# A nanobody against a phage VRR-NUC domain protein

The target is a VRR-NUC domain containing protein from an uncultured Caudovirales phage.

Target sequence: MNVKTFKKTYKKSVPKPKNAPESEANQQEIVIKYLRLAYPHALYCASAGGMRTSYLQAIKMKRTGYVKGFPDLFIYEPNQDYHGLAIEMKKEKKGVASPEQKSWQEQLRNRGYASYICKGSEEAIKVIDEYFNS

Starting nanobody, numbered sequentially along the chain: QVQLVESGGGLVQAGGSLRLSCAASGSIFDILLLGWYRQAPGKQRDFLAVIISGDRRFYADSVKGRFTISRDNAKNTAYLQMNSLKVEDTAVYYCAAMESGYDDATYWGQGTQVTVSS

This is the structural model for those sequences.
């Protein structure tokens, strides 16, 4: 419930450091490495749904159960309030969720999951920390 | 392969300060994250702080405002500045590192003892 409030109150004023660390590494890779370091027993999986595929492969994925907009990262650890945590990753400066991604977020929240759209690794890490410390 | 050696532990009175060092050897220019953990007797290992490539830093709530993580790439060394120490900070302190790329491995130091007396 208060997850949307966190997102609303997190105002990005992003000063560019002289060497922006996230431009040197995949933002999702940073989140995964953080998760392994800070929460080494957490069960998680990333979605392959955003990978570039051929037309025929995309049809096969849909036929075998992929649903467009499924979140990039899913943490299968319940906490006191939620059954798990879903995160849709967006680049810091290019962060528009598609209608399908927004629909997934709402449908997951309606089913008792915490669900977020995060612009960059810093937002995602803060969300993960709050999830595990609540 | 990365090897990590912690130093700077010891006995300190409550309210005091210590600075821990984690010297890394090997191919450390690929290291994405450096972190600090601690483990008190009979307890699980606790996450304390991480510094992500560059200068982005994250802290566990229990040490936020008291501990500062930093990194000196020229010396291949990470630091944990610990201020306002409490008896409950008594533990073995470990540094850990993860490289960029596909490798899942976490590299651990052997640990350094910190004892805070009242």
């Amino acid at each position: 419930m208060n997850v949307k409030t966190f997102k609303k109150t997190y105002k990005k004023s992003v000063p560019k450091p002289k060497n922006a660390p996230e431009s040197e590494a995949n933002q999702q890779e940073i989140v995964i490495k953080y998760l392994r370091l800070a929460y080494p027993h957490a069960l998680y999986c990333a979605s392959a749904g955003g990978m570039r595929t051929s037309y025929l492969q995309a049809i096969k994925m849909k036929r075998t159960g992929y649903v467009k907009g499924f979140p990039d990262l899913f943490i299968y650890e319940p906490n006191q309030d939620y059954h798990g945590l879903a995160i849709e990753m967006k680049k810091e400066k290019k962060g528009v969720a598609s209608p399908e991604q927004k629909s997934w977020q709402e449908q997951l929240r309606n089913r008792g999951y915490a669900s977020y759209i995060c612009k960059g690794s810093e937002e995602a890490i803060k969300v993960i920390d709050e999830y595990f410390n609540s | 392969q990365v090897q990590l050696v912690e130093s700077g532990g010891g006995l300190v009175q409550a309210g005091g300060s210590l600075r821990l060092s984690c010297a890394a050897s090997g191919s450390i220019f690929d290291i994405l994250l450096l972190g600090w953990y601690r483990q008190a007797p009979g307890k699980q290992r606790d996450f304390l702080a991480v510094i992500i490539s560059g200068d982005r830093r994250f802290y566990a709530d229990s040490v936020k405002g008291r501990f500062t993580i930093s990194r000196d790439n020229a010396k291949n060394t990470a630091y944990l500045q610990m201020n306002s120490l409490k008896v409950e900070d008594t533990a073995v302190y470990y540094c850990a590192a993860m490289e960029s790329g596909y490798d899942d491995a976490t590299y651990w130091g052997q640990g350094t003892q910190v004892t805070v007396s009242s």

Every structure and change in binding here is a computer prediction, not a measurement.

## Glu99→Asp

Problem: Does Glu99→Asp, in the binder's CDR3, compromise recognition of the target?

Solution: Yes, predicted recognition is compromised, and the starting sequence remains the working design. Glu99 hydrogen-bonds through its backbone to target Lys33, whereas the variant finds no reliable placement. That backbone contact does not explain why a shorter side chain matters.

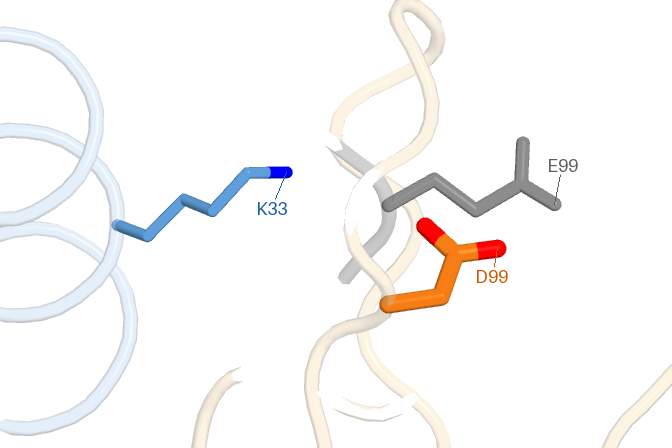
Glu99→Asp near target Lys33, with the old side chain gray, the new one orange and target residues blue. Each close-up shows one of several predicted models, with close polar atoms joined by dashes; the text counts only contacts that most of the models share.

## Arg56→Ser

Problem: Does Arg56→Ser, in CDR2, hurt binding?

Solution: No, it is predicted to help, and joins the working design. Arginine's salt bridges to target Glu22 and Glu92 give way to serine touching and hydrogen-bonding with target Glu122. The binder shifts, losing contacts from its Leu32 to target Lys33 and its Tyr37 to target Ala38. A small polar residue may permit a better overall fit.

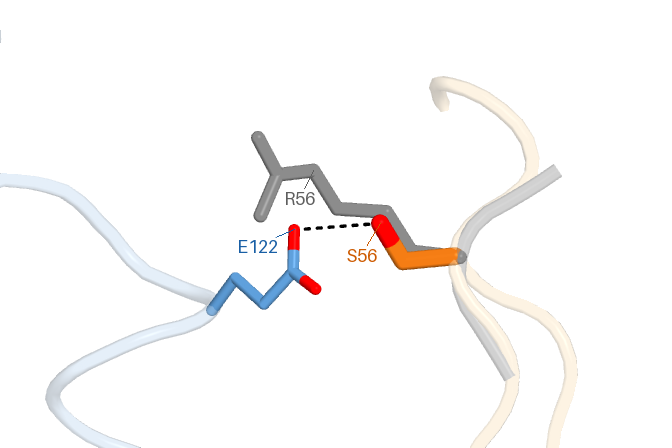
Arg56→Ser near target Glu122, with the old binder overlaid on the new pose.

## Ile52→Val/Thr106→Ile

Problem: Does Ile52→Val/Thr106→Ile impair binding to the target?

Solution: No, it improves modelled binding, and both substitutions are kept. In CDR2, valine preserves the contact with target Ile30. In CDR3, isoleucine reaches target Leu37, where threonine had no stable partner. As the binder moves, its Asp104 gains a backbone hydrogen bond to target Arg36 and its Ser100 loses a hydrogen bond to target Glu29. Extra hydrophobic contact plausibly helps, though neither substitution is tested alone.

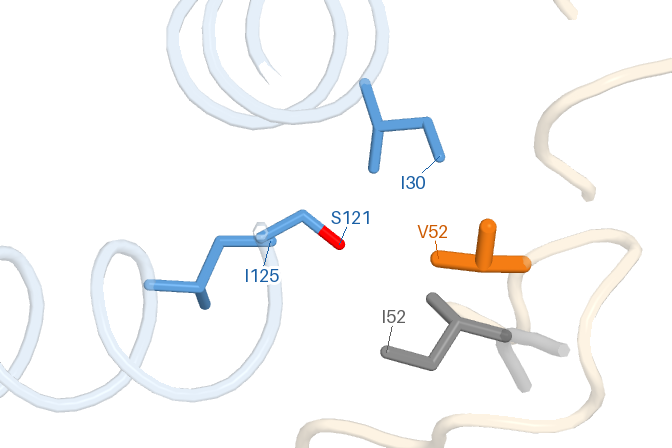
Ile52→Val beside target Ile30, Ser121 and Ile125.

## Phe58→Val

Problem: Does Phe58→Val, in CDR2, compromise recognition?

Solution: Yes, predicted recognition suffers greatly, so phenylalanine stays. Its ring lies against target Tyr34, Glu122 and Ile125, while valine reaches only Ile125. The binder shifts, and its framework Phe47 trades target Ala38 for Tyr34. Valine seems too small to span these helical residues.

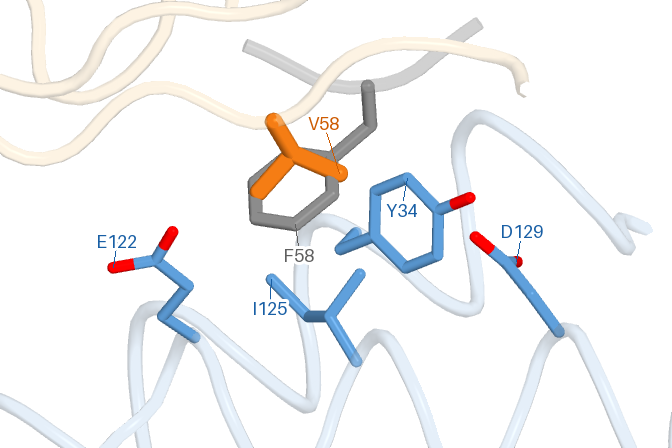
Phe58→Val among target Tyr34, Glu122 and Ile125.

## Phe29→Leu/Asp30→Asn/Tyr102→Arg

Problem: Does Phe29→Leu/Asp30→Asn/Tyr102→Arg hurt binding?

Solution: No, computed binding is essentially unchanged, and the working design stands. In CDR1, Phe29 rests on target Lys16 and Asp30 grazes it; in CDR3, Tyr102 meets target Tyr10. The pose moves and no replacement holds a contact, suggesting these interactions contribute little.

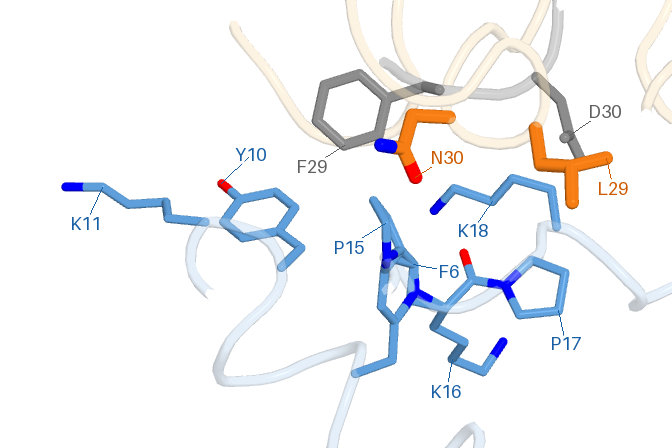
Phe29→Leu and Asp30→Asn near target Tyr10 and Lys16.

## Met98→Gln

Problem: Does Met98→Gln, in CDR3, impair binding?

Solution: Yes, predicted binding is severely impaired, and methionine is retained. It nestles against target Lys33, Arg36 and Leu37; glutamine loses Arg36. Lysine and arginine have hydrocarbon stems, which probably suit a flexible nonpolar neighbor better than an amide.

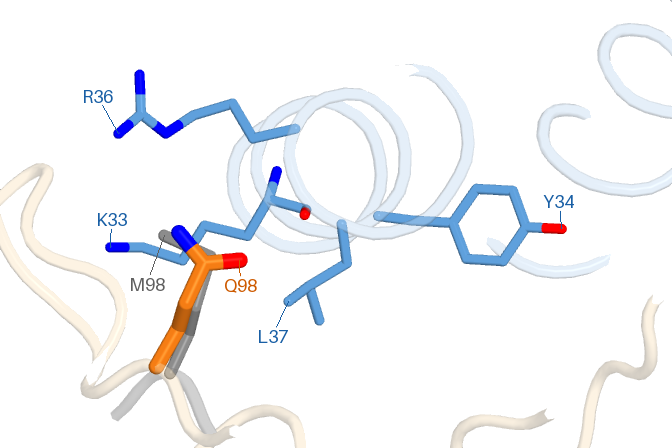
Met98→Gln beside target Lys33, Arg36 and Leu37.

## Leu33→Phe/Phe58→Val

Problem: Does Leu33→Phe/Phe58→Val compromise recognition?

Solution: Yes, modelled recognition falls sharply, and the pair is dropped. The binder's CDR1 Leu33 normally fits against target Lys33, Tyr34 and Leu37, but this variant has no dependable pose. A ring might crowd that site, although Val58 is already very costly alone.

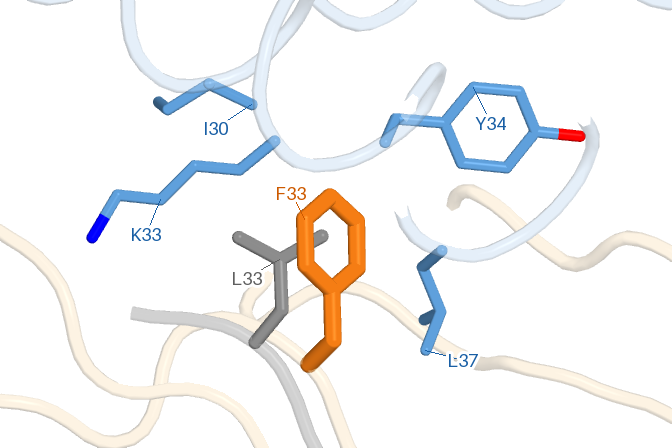
Leu33→Phe among target Ile30, Lys33, Tyr34 and Leu37.

## Asp30→Tyr/Met98→Leu/Gly101→Ser

Problem: Does Asp30→Tyr/Met98→Leu/Gly101→Ser hurt binding?

Solution: Yes, it is predicted to hurt badly, and none is kept. In a shifted pose, Tyr30 reaches target Pro15 and binder Ser100 regains its bond to target Glu29. However, Leu98 misses target Arg36, as glutamine did, and Ser101 only brushes target Glu29 and Lys33, which glycine's backbone hydrogen-bonds. Either CDR3 loss could be responsible.

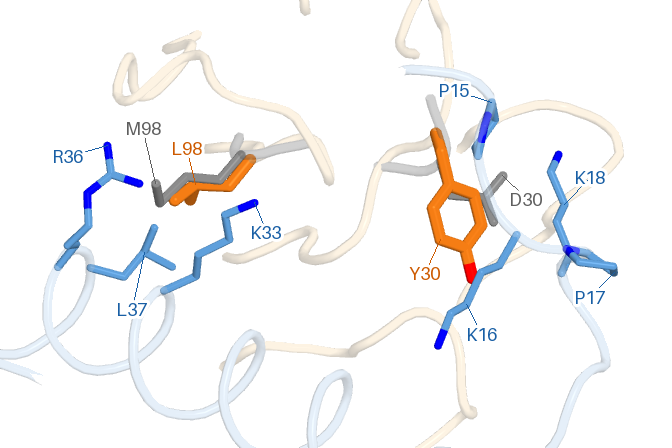
Asp30→Tyr and Met98→Leu with target Pro15, Lys33, Arg36 and Leu37.

## Asp30→Met/Ser100→Pro/Asp103→Glu

Problem: Does Asp30→Met/Ser100→Pro/Asp103→Glu impair binding?

Solution: Yes, computed binding is greatly impaired, and the variant is discarded. The original residues only skim the target: Asp30 at Lys16, Ser100 at Glu29 and Lys33, and Asp103 at Lys33. Yet no convincing pose remains. Proline may distort CDR3, but its effect is not isolated.

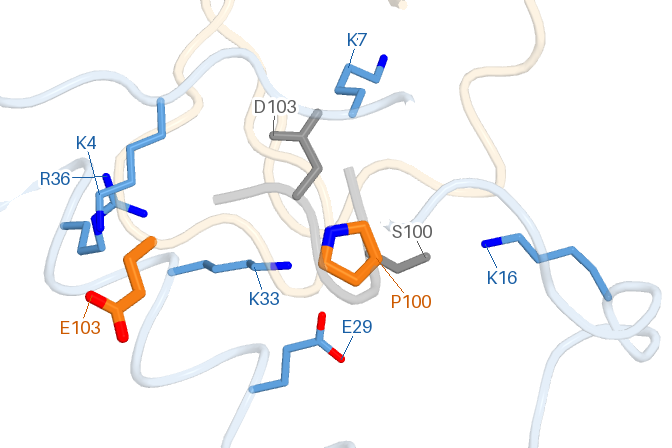
Asp103→Glu and Ser100→Pro near target Glu29, Lys33 and Arg36, with the variant overlaid on the earlier pose.

## Ile28→Val/Asp30→Ser/Ile106→Asn

Problem: Does Ile28→Val/Asp30→Ser/Ile106→Asn compromise recognition?

Solution: Yes, predicted recognition is much poorer, so the working design stands. The CDR1 substitutions give up only a faint touch on target Lys16, while polar Asn106 loses target Leu37. The binder shifts: its Leu32 regains target Lys33, but backbone bonds from Gly101 to Lys33 and Asp104 to target Arg36 disappear. This hints, without proof, that a hydrophobic residue at 106 steadies CDR3.

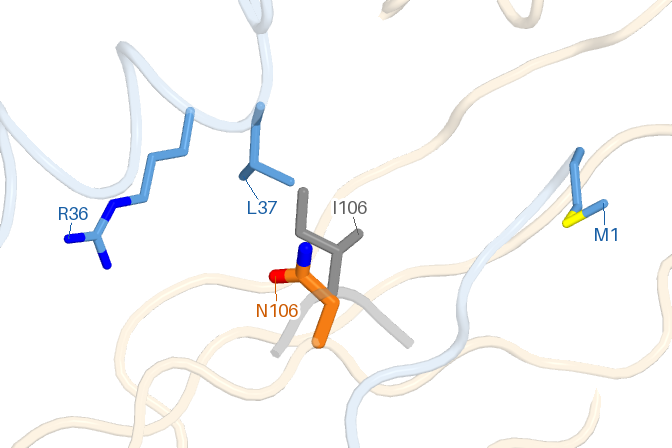
Ile106→Asn near target Arg36 and Leu37.

## Glu99→Leu

Problem: Does Glu99→Leu hurt binding?

Solution: No, it helps in the model, and leucine is carried forward. The pose shifts, but the backbone bond to target Lys33 persists, so the contacts leave the gain unexplained. Given the aspartate result, removing negative charge or changing the loop's preferred shape may matter.

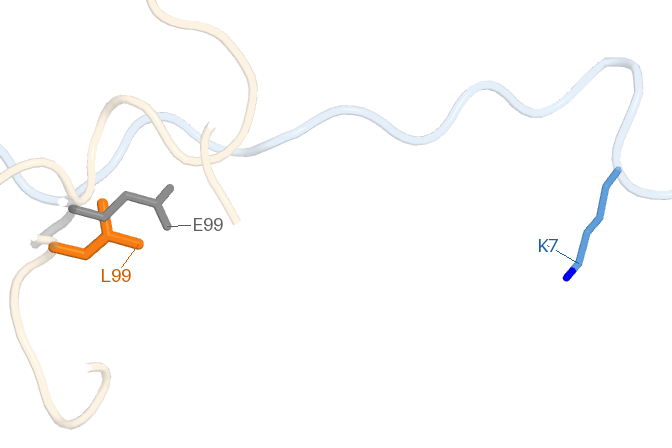
Glu99→Leu near target Lys7.

## Gly54→Asn/Phe58→Tyr/Tyr102→Pro

Problem: Does Gly54→Asn/Phe58→Tyr/Tyr102→Pro impair binding?

Solution: No, predicted binding improves, and all three enter the working design. CDR2 position 54 swaps a light touch on target Glu22 for one on target Ile30. Tyr58 keeps a ring against target Tyr34 and Ile125, though both it and binder Ser56 lose their interactions with target Glu122. Position 102 has no lasting contact before or after. Proline might stiffen CDR3, but the contacts single out no cause.

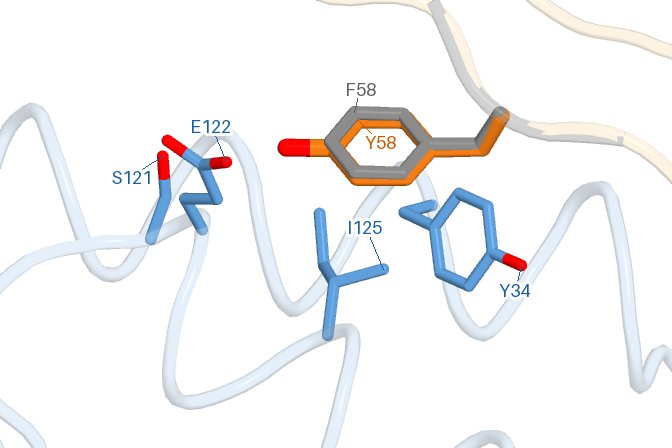
Phe58→Tyr near target Tyr34, Glu122 and Ile125, with the old binder overlaid on the new pose.

## Asp104→Glu

Problem: Does Asp104→Glu, in CDR3, compromise recognition?

Solution: Yes, computed recognition is heavily compromised, so aspartate stays. Glutamate keeps the backbone bond to target Arg36 and even adds a salt bridge to it, so the contacts alone do not explain the loss. The pose shifts, perhaps accommodating the longer side chain at a cost elsewhere.

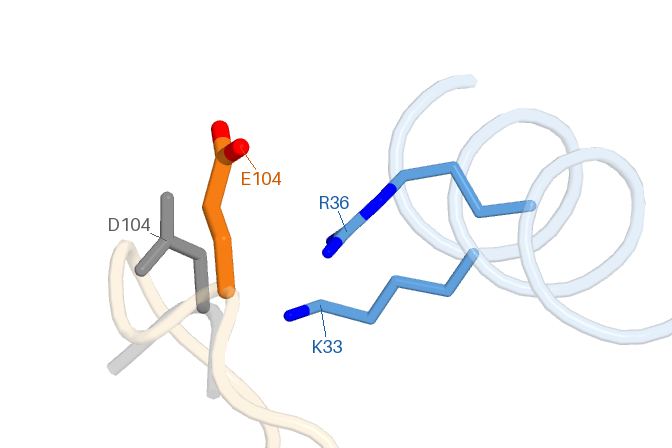
Asp104→Glu near target Lys33 and Arg36, with the old binder overlaid on the new pose.

## Phe29→Lys

Problem: Does Phe29→Lys hurt binding?

Solution: No, predicted binding is about the same, and phenylalanine remains. In the current pose neither residue holds on to the target, which probably explains why such different chemistry is tolerated.

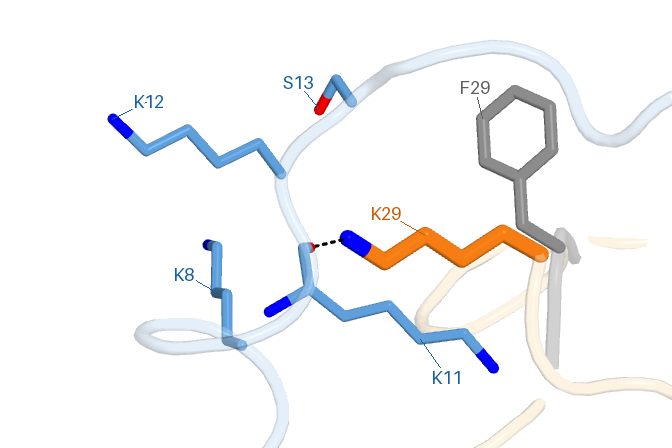
Phe29→Lys near target Lys8, Lys11 and Lys12, with the old binder overlaid on the new pose.

## Ile31→Val

Problem: Does Ile31→Val, in CDR1, impair binding?

Solution: No, modelled binding is left intact, and the working design is unchanged. Neither side chain engages the target. Binder Ser56 recovers its hydrogen bond to target Glu122, with no evident benefit.

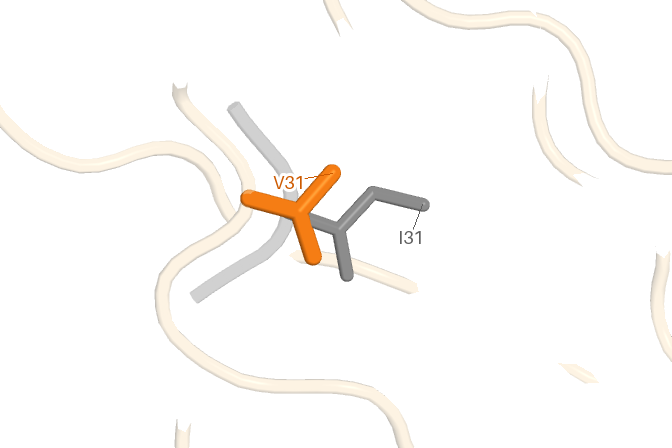
Ile31→Val, with no target residue close enough to draw.

## Ser53→Gln

Problem: Does Ser53→Gln, in CDR2, compromise recognition?

Solution: No, predicted recognition is essentially unaffected, and serine stays. Although the pose moves, the longer polar side chain, like serine, finds no consistent partner.

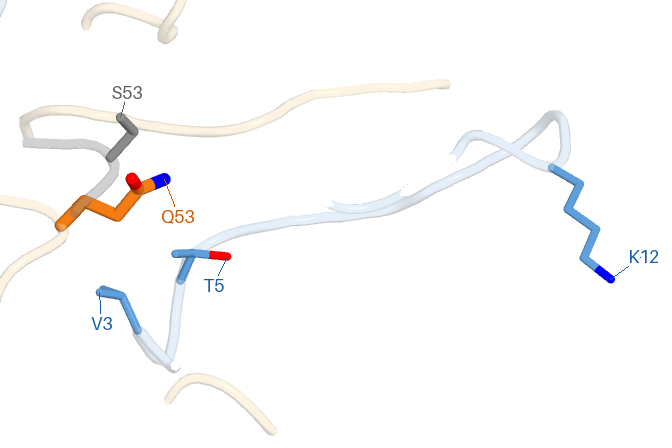
Ser53→Gln near target Val3, Thr5 and Lys12.

## Leu33→Thr/Gly101→Gln

Problem: Does Leu33→Thr/Gly101→Gln hurt binding?

Solution: Yes, it is expected to hurt severely, and neither is adopted. No credible pose remains. Small, polar threonine may poorly replace leucine against target Lys33, Tyr34 and Leu37, while glutamine may disturb the backbone bonds glycine makes to target Glu29 and Lys33. Their effects cannot be separated.

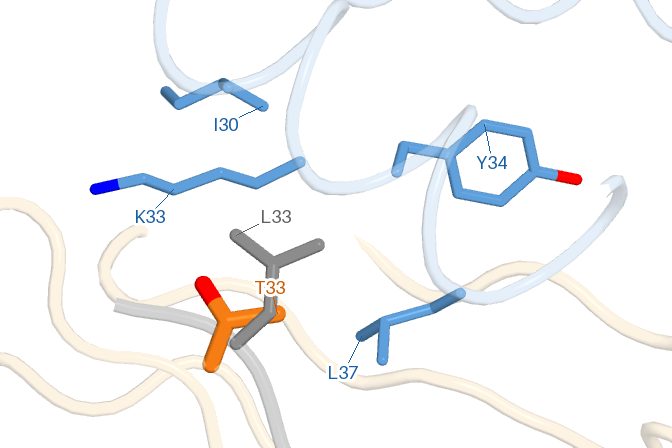
Leu33→Thr near target Ile30, Lys33, Tyr34 and Leu37, with the variant overlaid on the earlier pose.

## What this target wants from a binder

The best design carries Ile52→Val/Gly54→Asn/Arg56→Ser/Phe58→Tyr/Glu99→Leu/Tyr102→Pro/Thr106→Ile. It has a confidently modelled interface and is predicted to bind far better than the start.

Final sequence: QVQLVESGGGLVQAGGSLRLSCAASGSIFDILLLGWYRQAPGKQRDFLAVIVSNDSRYYADSVKGRFTISRDNAKNTAYLQMNSLKVEDTAVYYCAAMLSGPDDAIYWGQGTQVTVSS

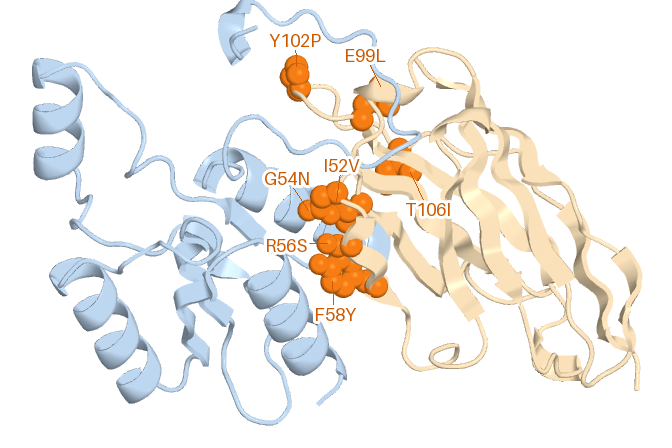
The final complex, with the target pale blue, the binder pale orange and side chains that differ from the start as orange spheres.

The predictions favor hydrophobic cover over the target's helical surface from Glu29 to Ala38. Binder Leu32 and Val52 meet target Ile30, while Leu33, Met98 and Ile106 converge on target Leu37. Framework Tyr37 touches Leu37 and hydrogen-bonds to its backbone, with binder Phe47 on target Ala38 and Val50 on target Tyr34. Binder position 58 does best with an aromatic ring spanning target Tyr34 and Ile125.

They also favor a CDR3 that hydrogen-bonds through its backbone, from Leu99, Gly101 and Asp104 to target Glu29, Lys33 and Arg36. Methionine at 98 also reaches Arg36, and serine is preferred to arginine at 56. Binder positions 29, 31 and 53 appear tolerant.

The predictions argue against Val58, Gln98, Asp99 and Glu104 in the binder. Replacing Leu33, Gly101 or Ile106, or introducing Pro100, also looks risky, though that evidence comes only from combined substitutions. Salt bridges are a poor guide here: predicted binding improves when those at 56 go and worsens when one forms at 104.